Student: A tyrosine lies on a strand of our target, a DUF2442 domain-containing protein from Eubacterium, with a nanobody binder against its ring.

The target reads: MAKIRDVEAKYGYRLLIELDSGNVIYLNLADKVETVRFYDLKDVKLFDEVETDGYSIYWDYKRIVISLSEIFEITSIRHKEEMENKQNAI

The starting nanobody, numbered sequentially, reads: QVQLQESGGGLVQAGGSLRLSCAASGSVSSNDFMGWYRQAPGKQREFVAISRLGDTEYAGSVKGRFTISRDNAKNTVYLQMNSLEPEDTAVYYCNVANIRFDYWGQGTQVTVSA

Modelled complex:
């Protein structure tokens, strides 16, 4: 099962999420910060304080949380399928 | 340390084409994200296209018209812009990023006249 090693906030509501495999996921939240769930992340000071517990990324003491499963759904079904196929090919 | 130099911008009539280039100096891995953003006057910088390890992603407004490509041996990313519209007028910025860094070029102006 994939695990998050690190997460870094980048300009323009972007996140780079490094997995323990060494793969890096690019997550663009620019549209999401306009929604009710993520609206508080428009504050760049808060957005920049993203943290991870290895299975999710979160802000503000886990008041705002995105799971790794949800990260895969947001970014691409293709990437998720490719990772699962490579993992199952052995 | 990575420095980025964009080129290929200019003035073009609507329906025309331009090809932007961005050469990176320093160490850039095929695993690093290379991409293009743009900023029109009075607007926020917005995503255009990004490439990593042969994977590509485009903003919806440019999909089908713009093509990002990459020459890893030259540490260069390209943006082929076809069917240009006046709304594509902006300064186009090259970006190279990974978990540890986020470098930007100085930008190149693209102006599309009606």
């Amino acid at each position: 099962m994939a695990k998050i090693r690190d997460v870094e906030a980048k300009y323009g509501y972007r996140l780079l999420i490094e997995l323990d495999s060494g793969n890096v996921i690019y997550l663009n939240l620019a549209d999401k910060v306009e929604t009710v769930r993520f609206y508080d992340l428009k504050d760049v000071k808060l957005f920049d304080e993203v943290e991870t517990d290895g299975y999710s990324i979160y802000w503000d003491y886990k008041r705002i949380v995105i799971s790794l499963s949800e990260i895969f759904e947001i970014t691409s079904i293709r990437h998720k399928e490719e990772m699962e196929n490579k993992q199952n090919a052995i | 340390q990575v420095q980025l130099q964009e080129s290929g911008g200019g003035l073009v009539q609507a329906g025309g084409s331009l090809r932007l280039s961005c050469a990176a100096s320093g160490s850039v891995s095929s695993n690093d994200f290379m991409g293009w953003y743009r900023q029109a006057p009075g607007k926020q910088r917005e995503f255009v296209a990004i490439s990593r390890l042969g994977d590509t992603e485009y903003a919806g407004s440019v999909k089908g018209r713009f093509t990002i490509s990459r020459d890893n041996a030259k540490n260069t990313v390209y943006l082929q812009m076809n069917s240009l519209e006046p709304e594509d007028t902006a300064v186009y910025y090259c970006n190279v990023a990974n978990i540890r860094f986020d470098y930007w070029g100085q930008g190149t102006q693209v102006t599309v006249s009606a």

Tutor: That is the target's Tyr26, covered along with Leu16 and Val24 by the binder's Phe33. Every structure and binding outcome here is a computed prediction, not a measurement.

Student: Take Asp55→Ala, Glu57→Pro, Asn95→Ile and Asp102→Asn. Asp55 has no steady partner, Glu57 grazes target Tyr26, Asn95 hydrogen-bonds to target Arg14, and Asp102 salt-bridges it while touching Lys10. Is this mutant predicted to bind worse?

Tutor: Yes, far worse, with no reliable placement. Removing polar partners of Arg14 may contribute.

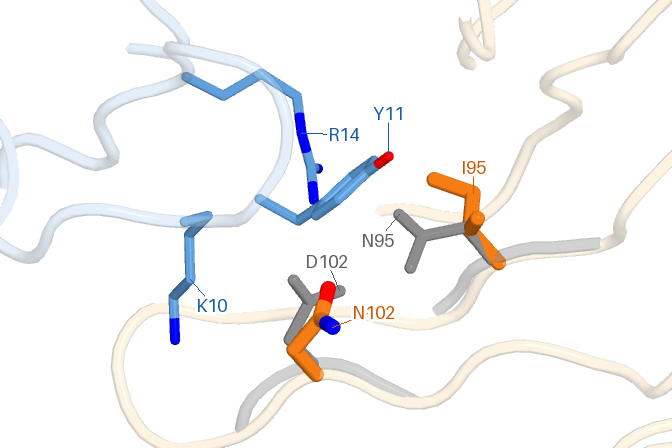
Asp102→Asn and Asn95→Ile overlaid on the earlier pose near target Lys10 and Arg14, with old side chains gray, new ones orange and target residues blue. Only one of the repeated predictions is pictured each time, with dashes for its possible hydrogen bonds; a bond that most other predictions lack is treated as absent in the text.

Student: Do Phe33→Tyr and Arg52→Tyr make a stronger or weaker candidate? Phe33 covers that patch, and CDR2's Arg52 hydrogen-bonds to the backbone of target Val24.

Tutor: Weaker, it seems, and its position is uncertain. A hydroxyl at 33 may suit the greasy patch poorly.

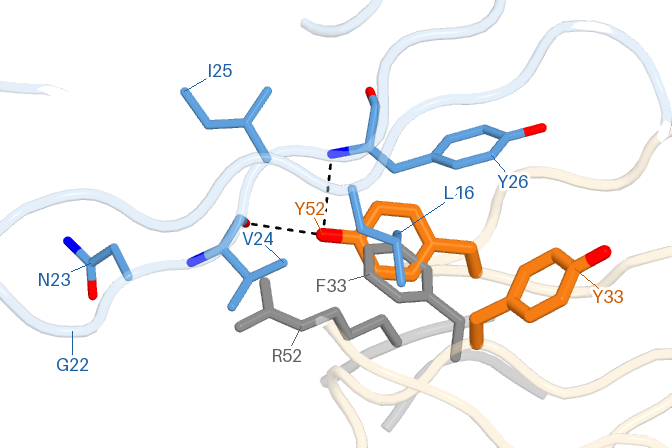
Phe33→Tyr and Arg52→Tyr near target Leu16, Val24 and Tyr26.

Student: Are Phe33→Pro, Asp55→Glu, Asn95→Pro and Ala97→Leu likely to reinforce the interaction? Ala97, in CDR3, only brushes target Leu16.

Tutor: No, they likely undermine it. No dependable pose emerges; the prolines could distort the backbone, besides removing a ring and a hydrogen bond.

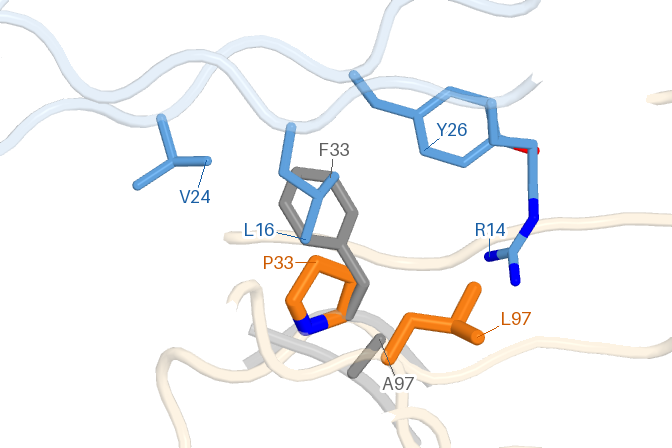
Phe33→Pro and Ala97→Leu overlaid on the earlier pose near target Leu16 and Tyr26.

Student: Next come Phe33→Leu, Ile99→Val, Phe101→Leu and Asp102→Trp. Ile99 rests against target Glu8, Leu16 and Glu18, and Phe101 skims Lys10. Is predicted binding worse?

Tutor: Yes, much worse, without a settled pose. Smaller hydrophobic groups and a lost acid are both plausible causes.

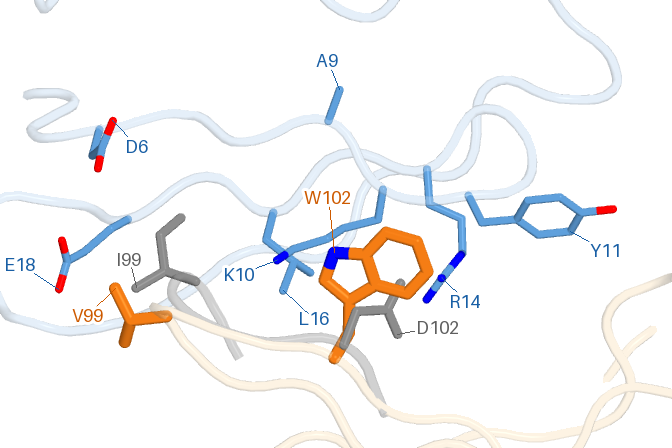
Ile99→Val and Asp102→Trp overlaid on the earlier pose near target Arg14, Leu16 and Glu18.

Student: Stronger or weaker with Phe33→Tyr, Ile50→Tyr, Arg52→Ile and Phe101→Asn? Ile50 leans on target Tyr26.

Tutor: Far weaker, it seems. The placement is unreliable, so crowding around Tyr26 is only a guess.

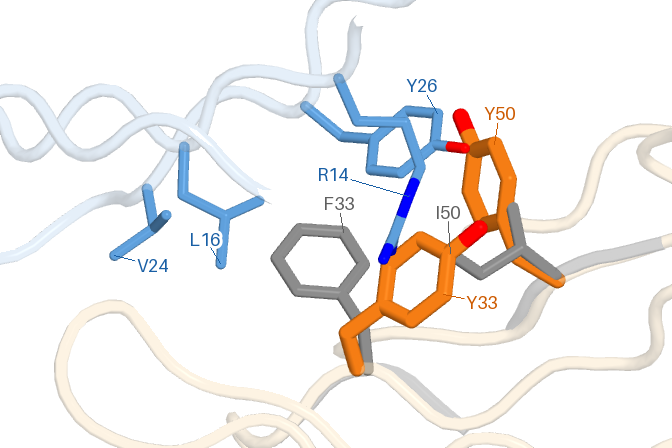
Phe33→Tyr and Ile50→Tyr overlaid on the earlier pose near target Val24 and Tyr26.

Student: Would Arg52→Leu, Asp55→Ser, Ala97→Glu and Asn98→Arg reinforce the interaction? Arg52 holds the target's Val24 backbone, Asp55 and Ala97 touch little, and Asn98's backbone bonds to target Lys10.

Tutor: Yes, likely, and this becomes the parent sequence. In a shifted pose, Leu52 meets target Tyr26, Ser55 touches Glu82, Glu97 salt-bridges Arg14, and Arg98 keeps the backbone bond. The binder's Arg100 also engages target Val7 and Glu8. Added nonpolar cover and charge pairing may both help.

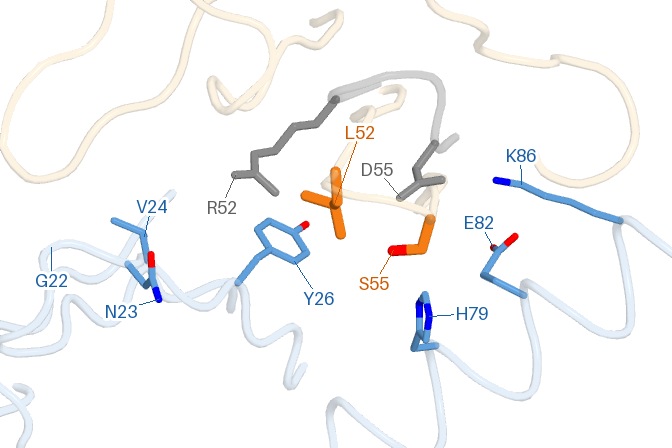
Asp55→Ser and Arg52→Leu near target Val24, Tyr26 and Glu82.

Student: Are Leu52→Pro and Ile99→Trp predicted to bind worse than this parent? Leu52 touches target Tyr26, and Ile99 spans Asp6 through Glu8, Leu16 and Glu18.

Tutor: Yes, far worse, with no trustworthy pose. Tryptophan may be too bulky there, or proline may disturb CDR2.

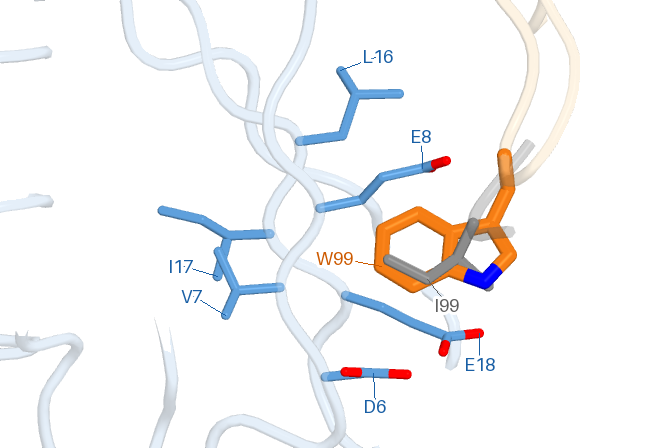
Ile99→Trp near target Glu8, Leu16 and Glu18.

Student: Stronger or weaker with Gly54→Asn and Ile99→Pro? Gly54's backbone bonds to target Lys86, and Ile99 fills the same spot.

Tutor: Weaker, it seems. Asn54 merely grazes target Glu82, Pro99 hardly reaches the strands, and the binder's Arg100 loses its bond to target Val7. Proline probably fills less space and bends the loop.

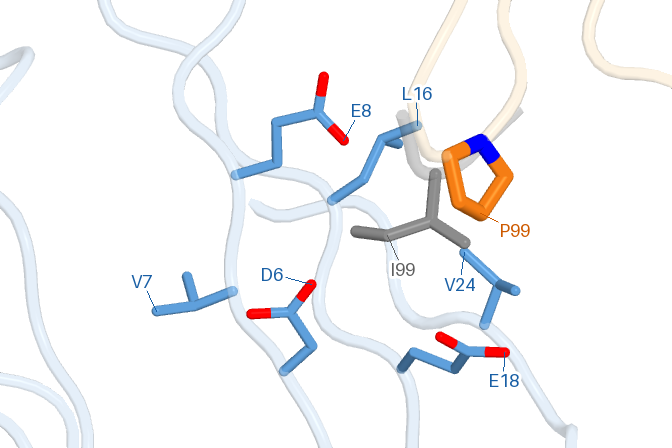
Ile99→Pro near target Glu8, Leu16 and Val24.

Student: Would Phe33→Arg, Gly54→Leu, Thr56→Ile and Glu57→Arg reinforce the interaction? Thr56 brushes target Glu82, while Glu57 joins Phe33 against Tyr26.

Tutor: No, they likely undermine it severely, leaving the pose unresolved. Positive charge on the hydrophobic patch or near target Arg14 could be costly.

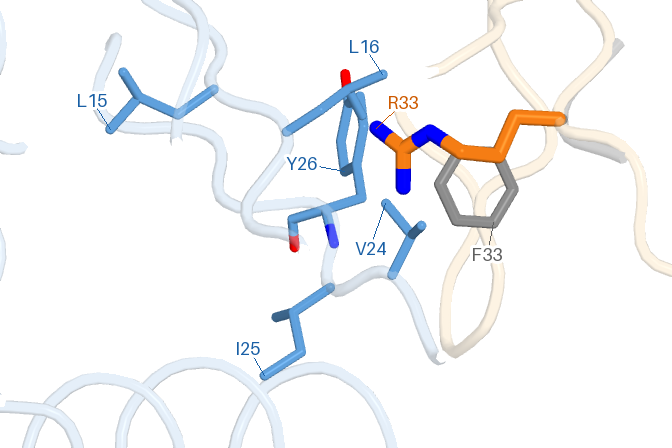
Phe33→Arg overlaid on the earlier pose near target Leu16, Val24 and Tyr26.

Student: Glu97→Phe and Phe101→Leu change the salt bridge to target Arg14 and a faint touch on Glu8. Is predicted binding worse?

Tutor: No, it's better, so both enter the parent sequence. Phe97 lies against target Lys10, Leu16 and Tyr26, and Leu101's backbone bonds to Lys10. The binder's Glu57 now pairs with Arg14, which may offset the lost acid while the ring buries nonpolar surface.

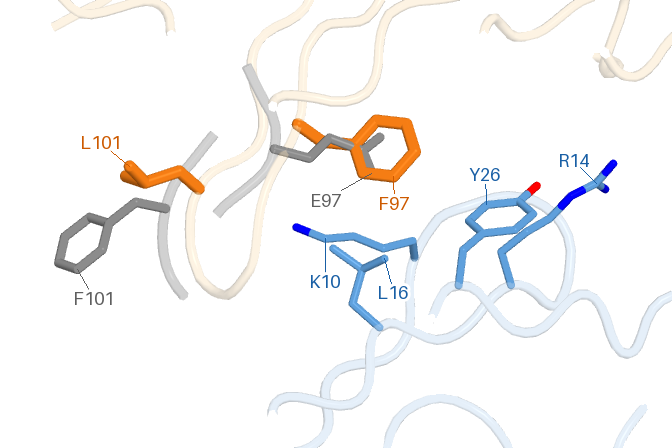
Glu97→Phe and Phe101→Leu near target Lys10, Arg14, Leu16 and Tyr26.

Student: Stronger or weaker with Ser55→Asn and Ile99→His? Ser55 now lacks a steady contact; Ile99 touches target Asp6, Leu16 and Glu18.

Tutor: Much weaker, it seems, with no convincing pose. A flat, polar ring may substitute poorly for isoleucine against Leu16.

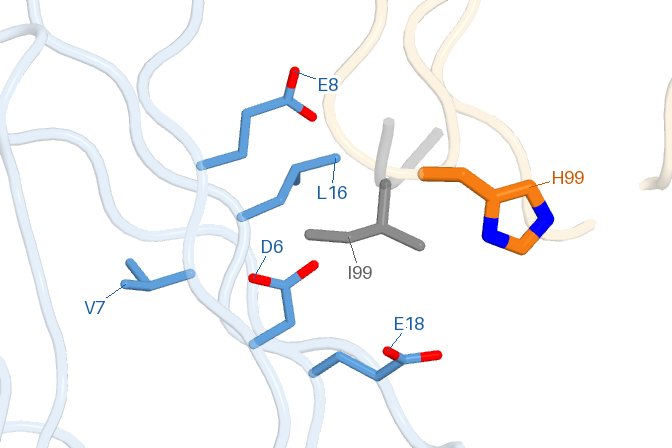
Ile99→His overlaid on the earlier pose near target Asp6, Leu16 and Glu18.

Student: Would Leu53→Arg and Leu101→Pro reinforce the interaction? Leu53 has no lasting partner, and Leu101 makes that backbone bond.

Tutor: No, they likely undermine it badly. Arg53 gains a bond to the target's Val24 backbone, but Pro101 loses Lys10, and the binder's Arg45 releases target Tyr11. Proline's rigid backbone, lacking an amide hydrogen, may be responsible.

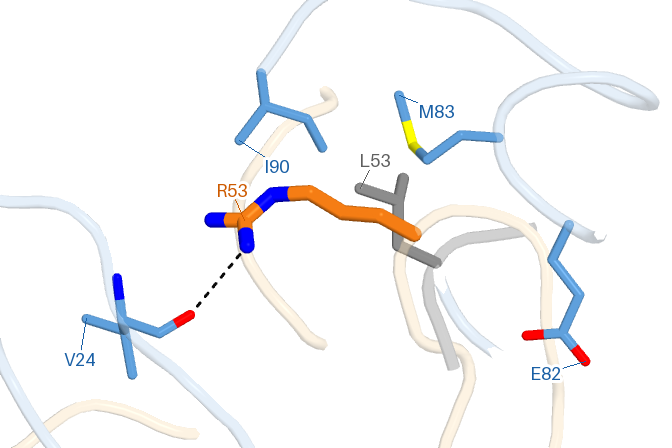
Leu53→Arg near target Val24 and Glu82.

Student: Is predicted binding worse with Phe33→Leu and Arg100→Phe? Phe33 still covers its patch; Arg100 salt-bridges target Asp6 and hydrogen-bonds to Val7 and Glu8.

Tutor: Yes, far worse, and no clear pose remains. Phenylalanine cannot pair with that acidic edge, though shrinking residue 33 may matter too.

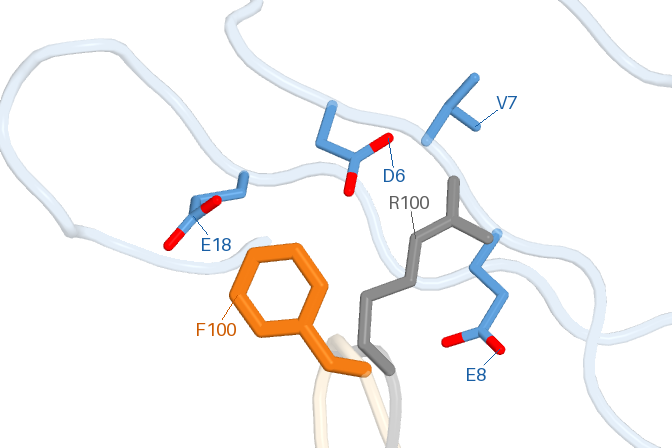
Arg100→Phe overlaid on the earlier pose near target Asp6, Val7 and Glu8.

Student: Stronger or weaker with Phe97→Ala and Arg98→Asn? Phe97 contacts target Lys10, Leu16 and Tyr26, and Arg98's backbone bonds to Lys10.

Tutor: Far weaker, it seems. The pose shifts, Ala97 reaches only Lys10, and the binder's Arg100 leaves target Val7 and Glu8 for Glu18. Asn98 keeps the backbone bond, so the missing ring is the likelier cause.

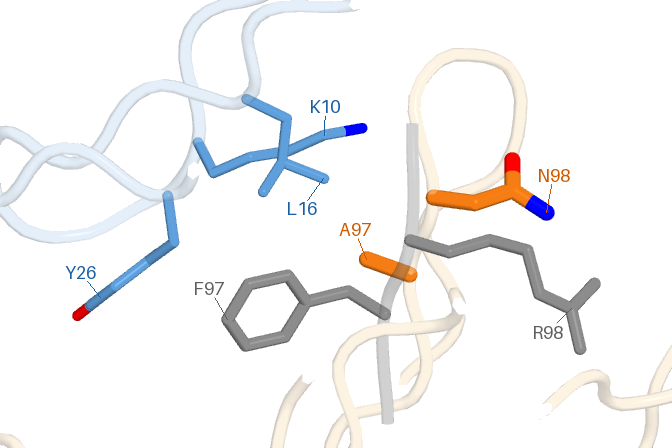
Phe97→Ala and Arg98→Asn near target Lys10, Leu16 and Tyr26.

Student: Would Phe97→Ala and Arg98→Asn reinforce the interaction alongside Asn31→Ile and Leu52→Arg? Asn31 has no steady contact, and Leu52 rests on target Tyr26.

Tutor: No, they likely undermine it. Arg52 still touches Tyr26, but Ile31 and Ala97 find no lasting partner, and the binder's Arg100 loses target Asp6 as the pose moves. The contacts don't explain why this drop is milder.

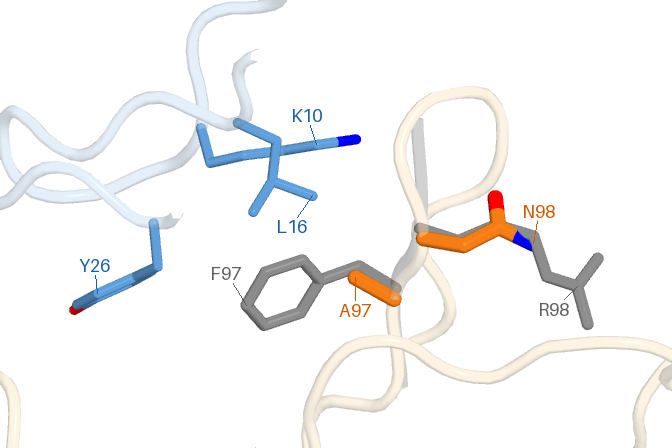
Arg98→Asn and Phe97→Ala near target Lys10, Leu16 and Tyr26.

Student: Phe33→Leu and Leu101→Ile alter the ring over the patch and the residue bonded to target Lys10. Is predicted binding worse?

Tutor: Yes, far worse. Leu33 keeps only target Tyr26, Ile101 drops the backbone bond, and the binder's Phe97 loses target Leu16. Leucine seems too small for the patch, and branching near the backbone may constrain 101.

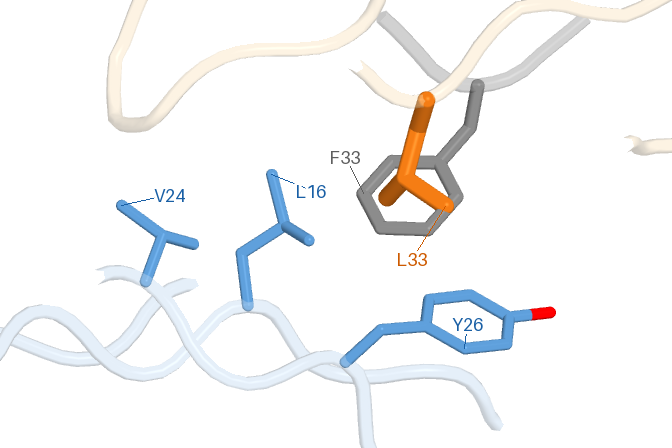
Phe33→Leu near target Leu16, Val24 and Tyr26.

Student: Stronger or weaker with Asn31→Arg and Leu101→Ala? Asn31 remains unpartnered, and Leu101 bonds to target Lys10.

Tutor: Stronger, it seems, and both pass into the parent sequence. Ala101 keeps the bond, suggesting a large side chain is unnecessary. Arg31 makes no steady contact and the binder's Ile99 and Arg100 lose some, so the contacts don't explain the gain.

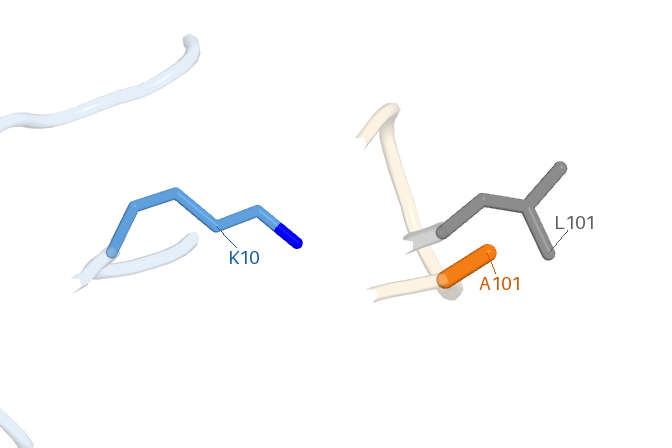
Leu101→Ala beside target Lys10.

Student: Would Gly54→Glu and Glu57→His reinforce the interaction? Gly54 now has no steady partner; Glu57 salt-bridges target Arg14 and Arg78 and hydrogen-bonds to Tyr26 and Asn28.

Tutor: No, they likely undermine it greatly. Neither new residue holds a contact, the pose shifts, and the binder's Leu52 and Trp104 leave target Tyr26 and Tyr11. Histidine presumably cannot replace an acid between arginines.

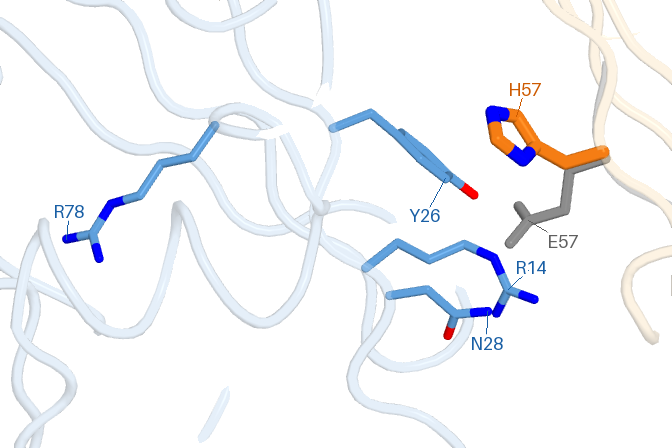
Glu57→His near target Arg14, Tyr26, Asn28 and Arg78.

Student: Which design comes out best, and what does this target want?

Tutor: The one with Arg31, Leu52, Ser55, Phe97, Arg98 and Ala101, predicted to bind far better than the start, with a confidently modelled interface.

It reads: QVQLQESGGGLVQAGGSLRLSCAASGSVSSRDFMGWYRQAPGKQREFVAISLLGSTEYAGSVKGRFTISRDNAKNTVYLQMNSLEPEDTAVYYCNVFRIRADYWGQGTQVTVSA

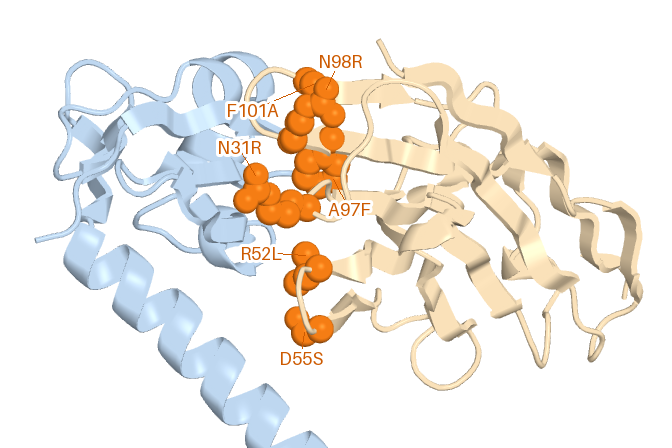
The final complex, with the target pale blue, the binder pale orange and side chains differing from the start as orange spheres.

Tutor: Replacements always came in groups, so individual roles are inferred. The predictions favor hydrophobic cover over target Leu16, Val24 and Tyr26: phenylalanine at binder positions 33 and 97, and aliphatic side chains at 50, 52 and 99. Around it they favor matched charges, with Glu57 facing target Arg14 and Arg78, and Arg100 facing Asp6 and Glu18. The binder's backbone at 98 and 101 bonds to target Lys10, with alanine sufficient at 101, while framework Tyr37, Arg45 and Trp104 hold target Tyr11. They disfavor mutants that shrink either phenylalanine, replace Ile99, remove the charge at 57 or 100, or put proline into the contact loops.